Client: The target is an HTH tetR-type domain-containing protein from Nocardioides, possibly just one domain of it.

Target sequence: MRVRVALPSGRADRVEPKARLTVDRIVDAAMELMKREGYDNVSMRSLARELDTGPASLYAHVANKDELDQYVIDRISGMLEIPDPDPDRWQEQLKELMRGMLQLFREHPGSARAAMGMIPTMEGGLRAAEGMMAIAIAGGVTPQAAAWFCDLSAAYVGAIAYEESIWTARENSTAAGEQPDHAAIDEQLRTFVEGMGDRFPVLVRFATELTAGGGDDRFEFGLDVLISGLAAVSKRYS

Starting binder sequence: MSYQLLLPLIAALVEEARDDPDADDLYERLIPAVRILNAHPPTSPEGAQALNDIIAIGAEFARRKARRR

A model of the two together, with the target as the first chain:
Amino acid sequence: MRVRVALPSGRADRVEPKARLTVDRIVDAAMELMKREGYDNVSMRSLARELDTGPASLYAHVANKDELDQYVIDRISGMLEIPDPDPDRWQEQLKELMRGMLQLFREHPGSARAAMGMIPTMEGGLRAAEGMMAIAIAGGVTPQAAAWFCDLSAAYVGAIAYEESIWTARENSTAAGEQPDHAAIDEQLRTFVEGMGDRFPVLVRFATELTAGGGDDRFEFGLDVLISGLAAVSKRYS
Amino acid sequence: MSYQLLLPLIAALVEEARDDPDADDLYERLIPAVRILNAHPPTSPEGAQALNDIIAIGAEFARRKARRR
């Protein structure tokens, strides 16, 4: 994933546009369009239509889709509720932050893919990183381990949210527009895996376990592994 | 089941169906679906439908193999 740096809109125009278009209004419209259609379907063109404005006016405030993504992801990150650090609850507080971020990606379809590889350079993302660092450090995690855990947690939550969106799209996709039969869809996947016989005997033998569990079960397993691991190995990384 | 693990299983299905003379019809359907999945994100309508088609083909291939035993 390419690293992206947030660039502010230019200061070249000291005269307010007559239409009163602002970055905040643009991001508000992008958020509404995302909730209806998913962020993968938001383009500069569809956004211009949603705002009932010409593309030139839109580009005067937001130079391209990459810049829009940065504003949108920062708005979402800013919704994260960050508790005051409690040294006696620091592991649970880290889980609460990661659950909160996953829930925000769930509520904003397509946002997890857009967020992958971003470095927080705006206030919302920086506050989230500040909060996670503060909680871990209050719990006795070394600063180096806490910093690397911020990277790890972002990668984990983003990947889980994106994987979840793939399976949601699959479950919602039907030939001829029929309602999905989730049990039949899941059974097909298990049957497919079971049919890989001689080549992948361990996968076949444990196909039930491989295909079991909803997204919440898998996410919570990862939280347990990652946070227990952080607590166990922190002092080795100072 | 993770999508990342599913991709190599799909690749294995393509090889097995290619090499199975009783699966020519499945192979003919499988190749266009794989091309669509390669060309479109799996979160898109085209990619999601292709993924469903591939899994259904894989399940049918498995059922045919089971009946031959």

Consultant: Every structure and binding outcome here comes from computation, and nothing has been measured.

Client: True or false: with D19E and A62G, the binder is predicted to bind less well than the starting design.

Consultant: False; it is predicted to bind better, and becomes the working design. Position 19, in the binder's first helix, has no lasting contact either way. In the third helix, A62 rests against target T191, whereas glycine only grazes T191 and G195. Losing the methyl may let the helices settle differently: binder Q4 gains a backbone hydrogen bond with target E163, and binder L9 and L13 reach target F192 and M196, respectively. Other contacts go, including binder E15's salt bridge to target R199. Neither mutation can take sole credit.

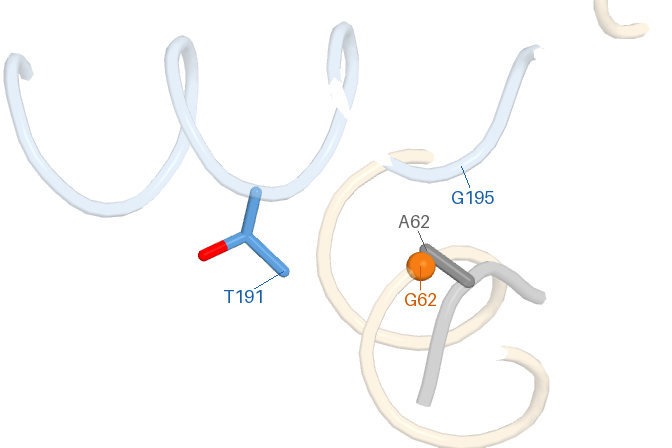
A62G beside target T191 and G195, with the old side chain gray, the new one orange and target residues blue. Here and below, any dashes link polar atoms that lie close in one sampled model; some don't hold up in repeat predictions, and the text doesn't count them.

Client: In which direction do E16A and I55V push binding?

Consultant: Downward, in the prediction, so both are dropped. E16, in the first helix, forms a salt bridge with target R199 that alanine cannot make. I55, in the third, nestles against target W167, I185, Q188 and L189. The shorter valine picks up target R170 but loses W167 and I185, and probably fills that space less well.

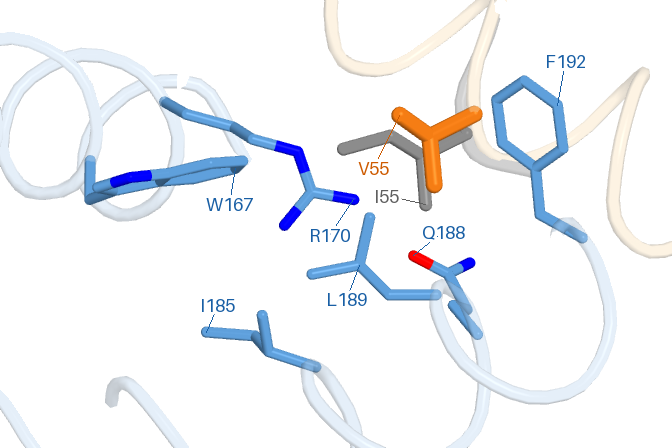
I55V among target W167, R170, I185, Q188, L189 and F192.

Client: Any binding benefit from L9T and Q49L?

Consultant: None. They are a large predicted liability, leaving no reliable bound arrangement. L9, in the first helix, lies against target F192, and a smaller, polar threonine plausibly suits that aromatic surface poorly. Q49, in the third helix, only brushes target S173, so I suspect position 9 more.

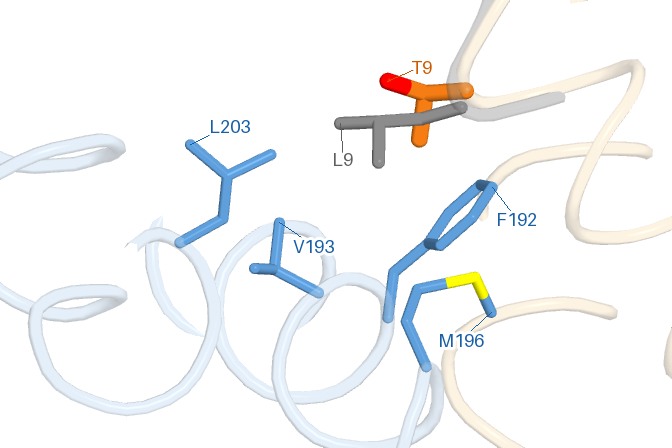
L9T laid onto the earlier design's pose, with target F192, V193, M196 and L203.

Client: I'm planning to introduce M1I, L5V and F61V. What happens to binding?

Consultant: Predicted binding decreases, so the working design stands. The binder's N-terminal M1 reaches target L189, V193, L210 and T211. Isoleucine loses V193 and T211, though it touches target W167 and makes a backbone hydrogen bond with L210. The valines give up binder L5's contact with target L210 and binder F61's with target M196. Shorter side chains seem to cover these hydrophobic patches less fully.

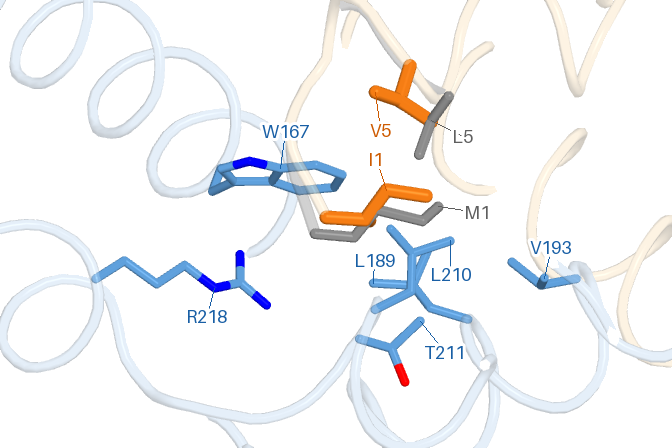
M1I and L5V near target W167, L189, V193, L210, T211 and R218.

Client: True or false: L9F, A48W and G62Y make the binder weaker than the working design.

Consultant: True, it is predicted to bind far less well, with no trustworthy docking. Binder L9 sits against target F192, binder A48 against target A169, and binder G62 close to target T191 and G195. Each becomes a bulky aromatic, so crowding is a reasonable guess, though I can't say where.

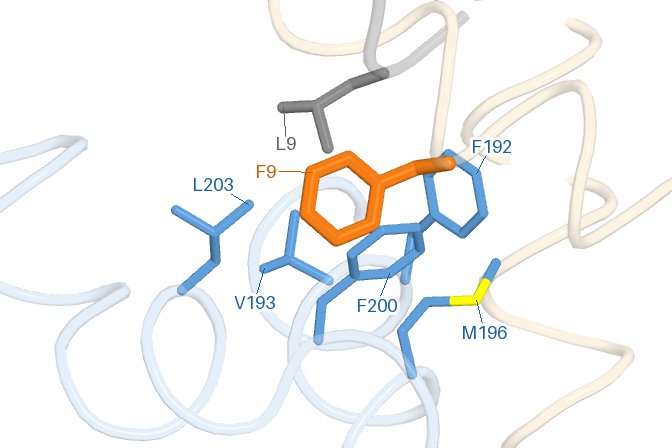
L9F with target F192, V193, M196, F200 and L203.

Client: Which way do L9A and P42D move binding?

Consultant: Sharply downward, with the prediction finding no convincing complex. Alanine removes most of the side chain that meets target F192. P42, in a binder loop, leans on target I166, and aspartate would put a charge against that hydrophobic residue while loosening the loop. Either could be responsible.

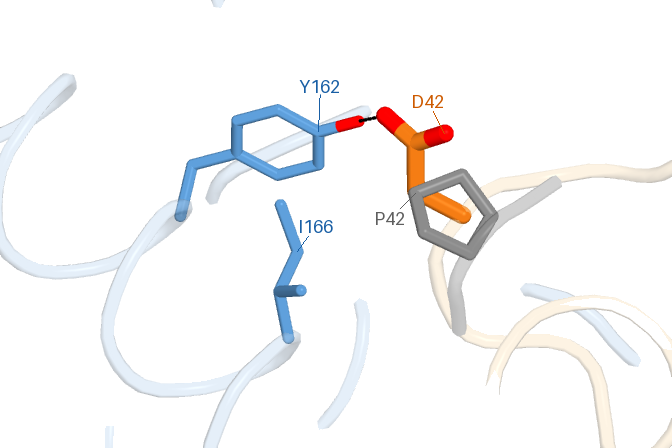
P42D beside target Y162 and I166.

Client: Is there any benefit from Y3F, A56Y and A59P?

Consultant: No, they are predicted to do great harm, and the binder's placement becomes uncertain. Binder Y3 touches target I166 and has a backbone hydrogen bond with target E163, both of which phenylalanine could keep. Binder A56 skims target Q188, and binder A59 rests on it. Tyrosine may crowd that spot, and proline is likely to disrupt the third helix.

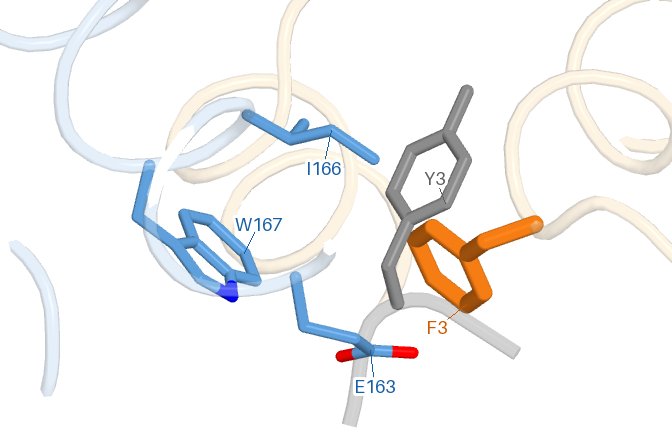
Y3F laid onto the earlier design's pose, with target E163, I166 and W167.

Client: Suppose I introduce L13M and R63N. What happens?

Consultant: Computed binding decreases, so neither is kept. L13, in the first helix, bridges target F192 and M196, while methionine holds only F192. Binder F61 also loses M196. Position 63 hardly meets target T191 with either side chain, so thinner coverage of M196 is the likelier cause.

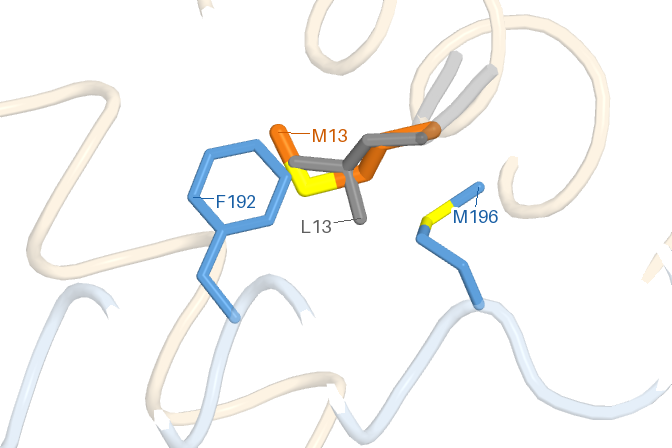
L13M against target F192 and M196.

Client: True or false: with L13W and I55W, the binder no longer binds as well as the working design.

Consultant: True, and the predicted drop is large, with no dependable binding position. Binder L13 already fits against target F192 and M196, and binder I55 against target W167, I185, Q188 and L189. Tryptophan is hydrophobic too, but probably too big for at least one site.

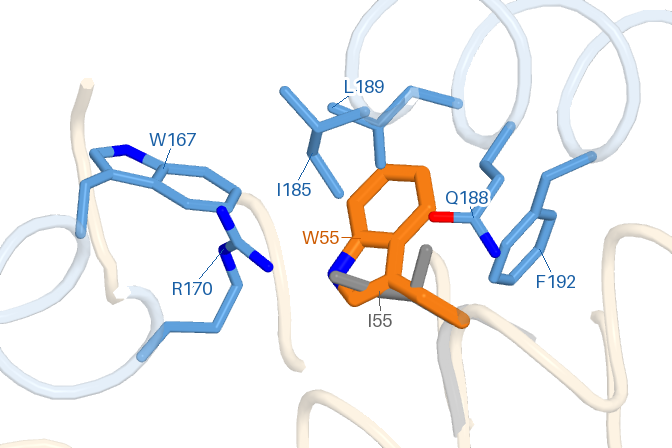
I55W laid onto the earlier design's pose, with target W167, R170, I185, Q188, L189 and F192.

Client: In which direction do E16R and A59G push binding?

Consultant: Steeply downward, and the modelled complex is no longer credible. Arginine replaces E16's salt bridge with a like charge facing target R199. Glycine removes the methyl that meets target Q188 and may weaken the third helix. Their effects can't be separated.

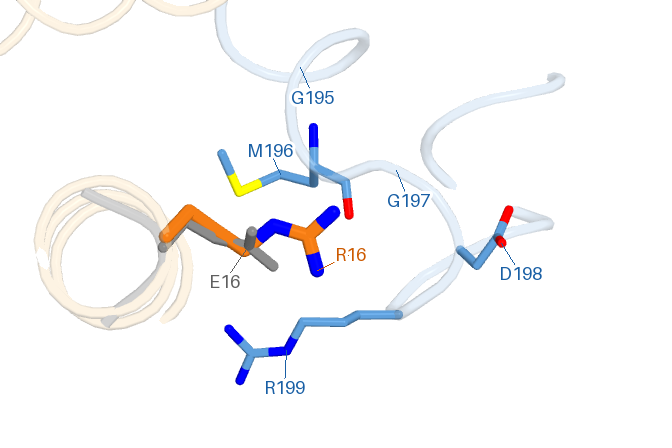
E16R laid onto the earlier design's pose, with target G195, M196, G197, D198 and R199.

Client: Any binding benefit from Q4Y, L13M and G58L?

Consultant: None. Predicted binding is far worse, without a well-defined complex. Binder Q4 has a backbone hydrogen bond with target E163, and binder G58 lies just beside target F192, where leucine may not fit. L13M still allowed docking when paired with R63N, which suggests the other mutations contribute here.

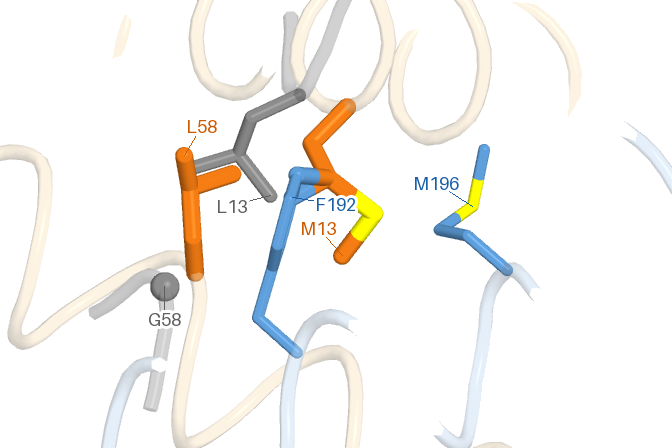
L13M and G58L near target F192 and M196.

Client: I'm planning on I10T and P41E. What happens to binding?

Consultant: Predicted binding increases, and both join the working design. In the first helix, I10 presses on target F192, whereas threonine only skims it. Loop residue P41 has no lasting contact, but glutamate just reaches target R113 and Y162. Attraction to the arginine might help, though no salt bridge appears. Binder M1 and L6 also lose some contacts, so the interface doesn't readily explain the gain.

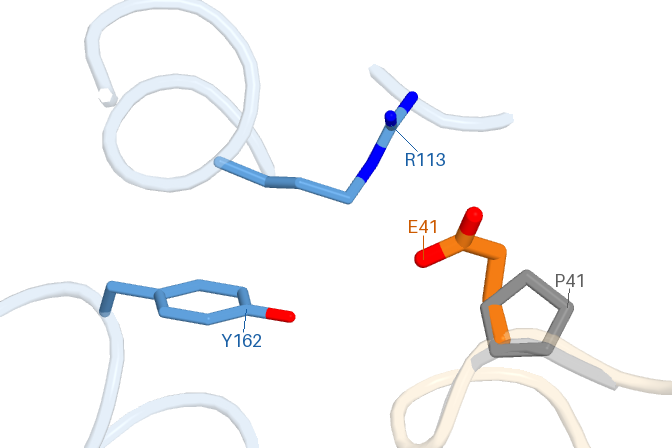
P41E near target R113 and Y162.

Client: True or false: N38D, K65I and R69Q leave the binder weaker than the working design.

Consultant: False; it is expected to bind better, and all three are carried forward. Position 38, in the second helix, stays clear of the target. Position 65 grazes target G195 before and after, and C-terminal position 69 loses a faint touch with target E194. Binder E41 now settles against target R113. Each mutation makes the binder more negative, which might suit the target's nearby arginines, but that is conjecture.

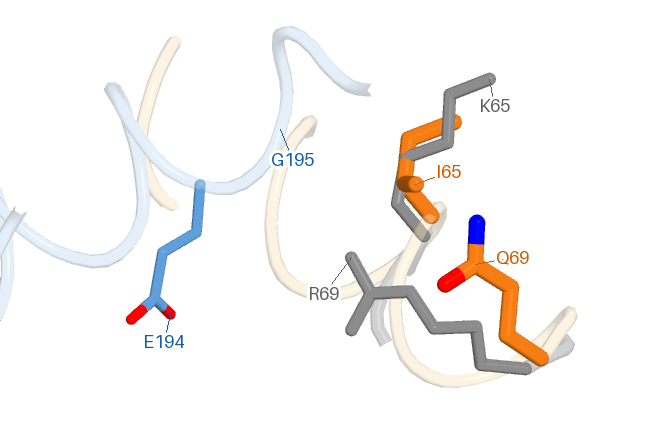
K65I and R69Q near target E194 and G195.

Client: Where do M1E, L6Y and L9V take binding?

Consultant: Far downward, with no reliable docking predicted. Glutamate brings a charge to where binder M1 meets target L189, L210 and T211. Tyrosine adds bulk where binder L6 fits against target W167 and F192, and valine shortens position 9's reach toward F192. Any of these could spoil the hydrophobic fit.

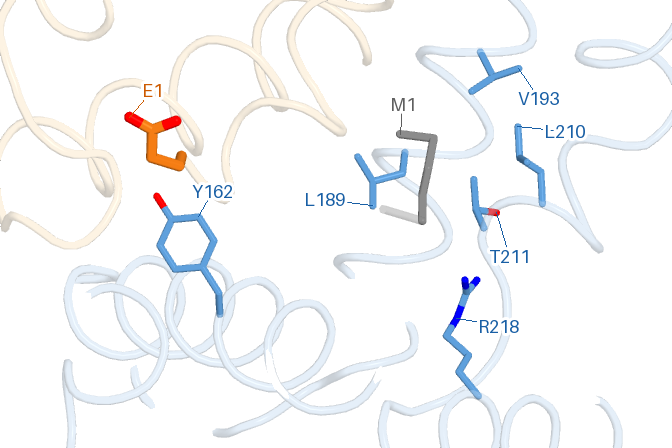
M1E laid onto the earlier design's pose, with target Y162, L189, V193, L210, T211 and R218.

Client: Any benefit from Y3F and N52Y?

Consultant: None; they are a large predicted liability. Binder F3 keeps the tyrosine's contacts with target E163 and I166. N52, in the third helix, hydrogen bonds to target S173 and to R170, including its backbone. Tyrosine trades those bonds for one to target W167's backbone and touches target I185, which binder I55 loses. Binder T43's hydrogen bond to target D40 also goes. Disruption of the asparagine's network seems the likelier culprit.

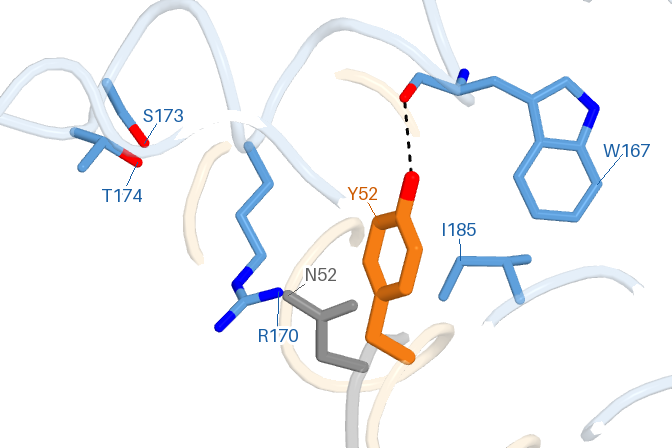
N52Y among target W167, R170, S173, T174 and I185.

Client: If I introduce E16N and R29A, what happens to binding?

Consultant: Predicted binding stays about the same, and the working design is unchanged. Asparagine replaces E16's salt bridge to target R199 with a hydrogen bond, so a neutral polar partner may suffice. Position 29, in the second helix, has no lasting target contact either way.

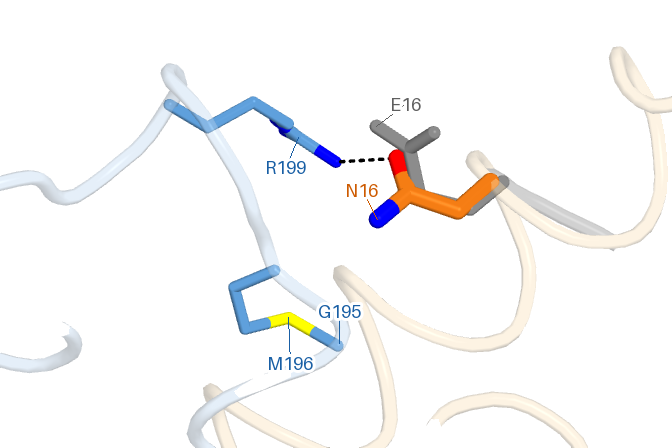
E16N near target G195, M196 and R199.

Client: Which design is best overall, and what does this target want?

Consultant: The best carries I10T, D19E, N38D, P41E, A62G, K65I and R69Q. It is predicted to bind far better than the start, with a confidently modelled interface.

Final sequence: MSYQLLLPLTAALVEEAREDPDADDLYERLIPAVRILDAHEPTSPEGAQALNDIIAIGAEFGRRIARRQ

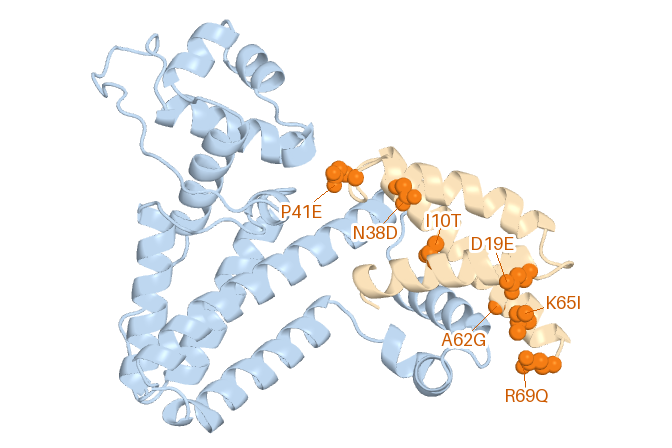
The final complex, with the target pale blue, the binder pale orange and side chains that differ from the start as orange spheres.

Consultant: Every round changes several residues, so preferences at single positions are inferences. The predictions favor a closely fitted hydrophobic core: binder L6, L9 and L13 over target W167, F192 and M196, binder I55 against target W167, I185 and L189, and binder F61 on target M196. Binder M1 and L5 extend that surface to target L210, and binder Y3 and P42 cover target I166.

Around that core, they favor binder N52's hydrogen bonds to target R170 and S173, binder T43's to target D40, and an acidic or hydrogen-bonding side chain at binder position 16 for target R199. Binder positions 48, 58, 59 and 62 seem best kept small. The predictions disfavor shrinking or enlarging the core side chains, placing charges on hydrophobic patches, facing target R199 with a positive charge, and putting proline inside the third helix.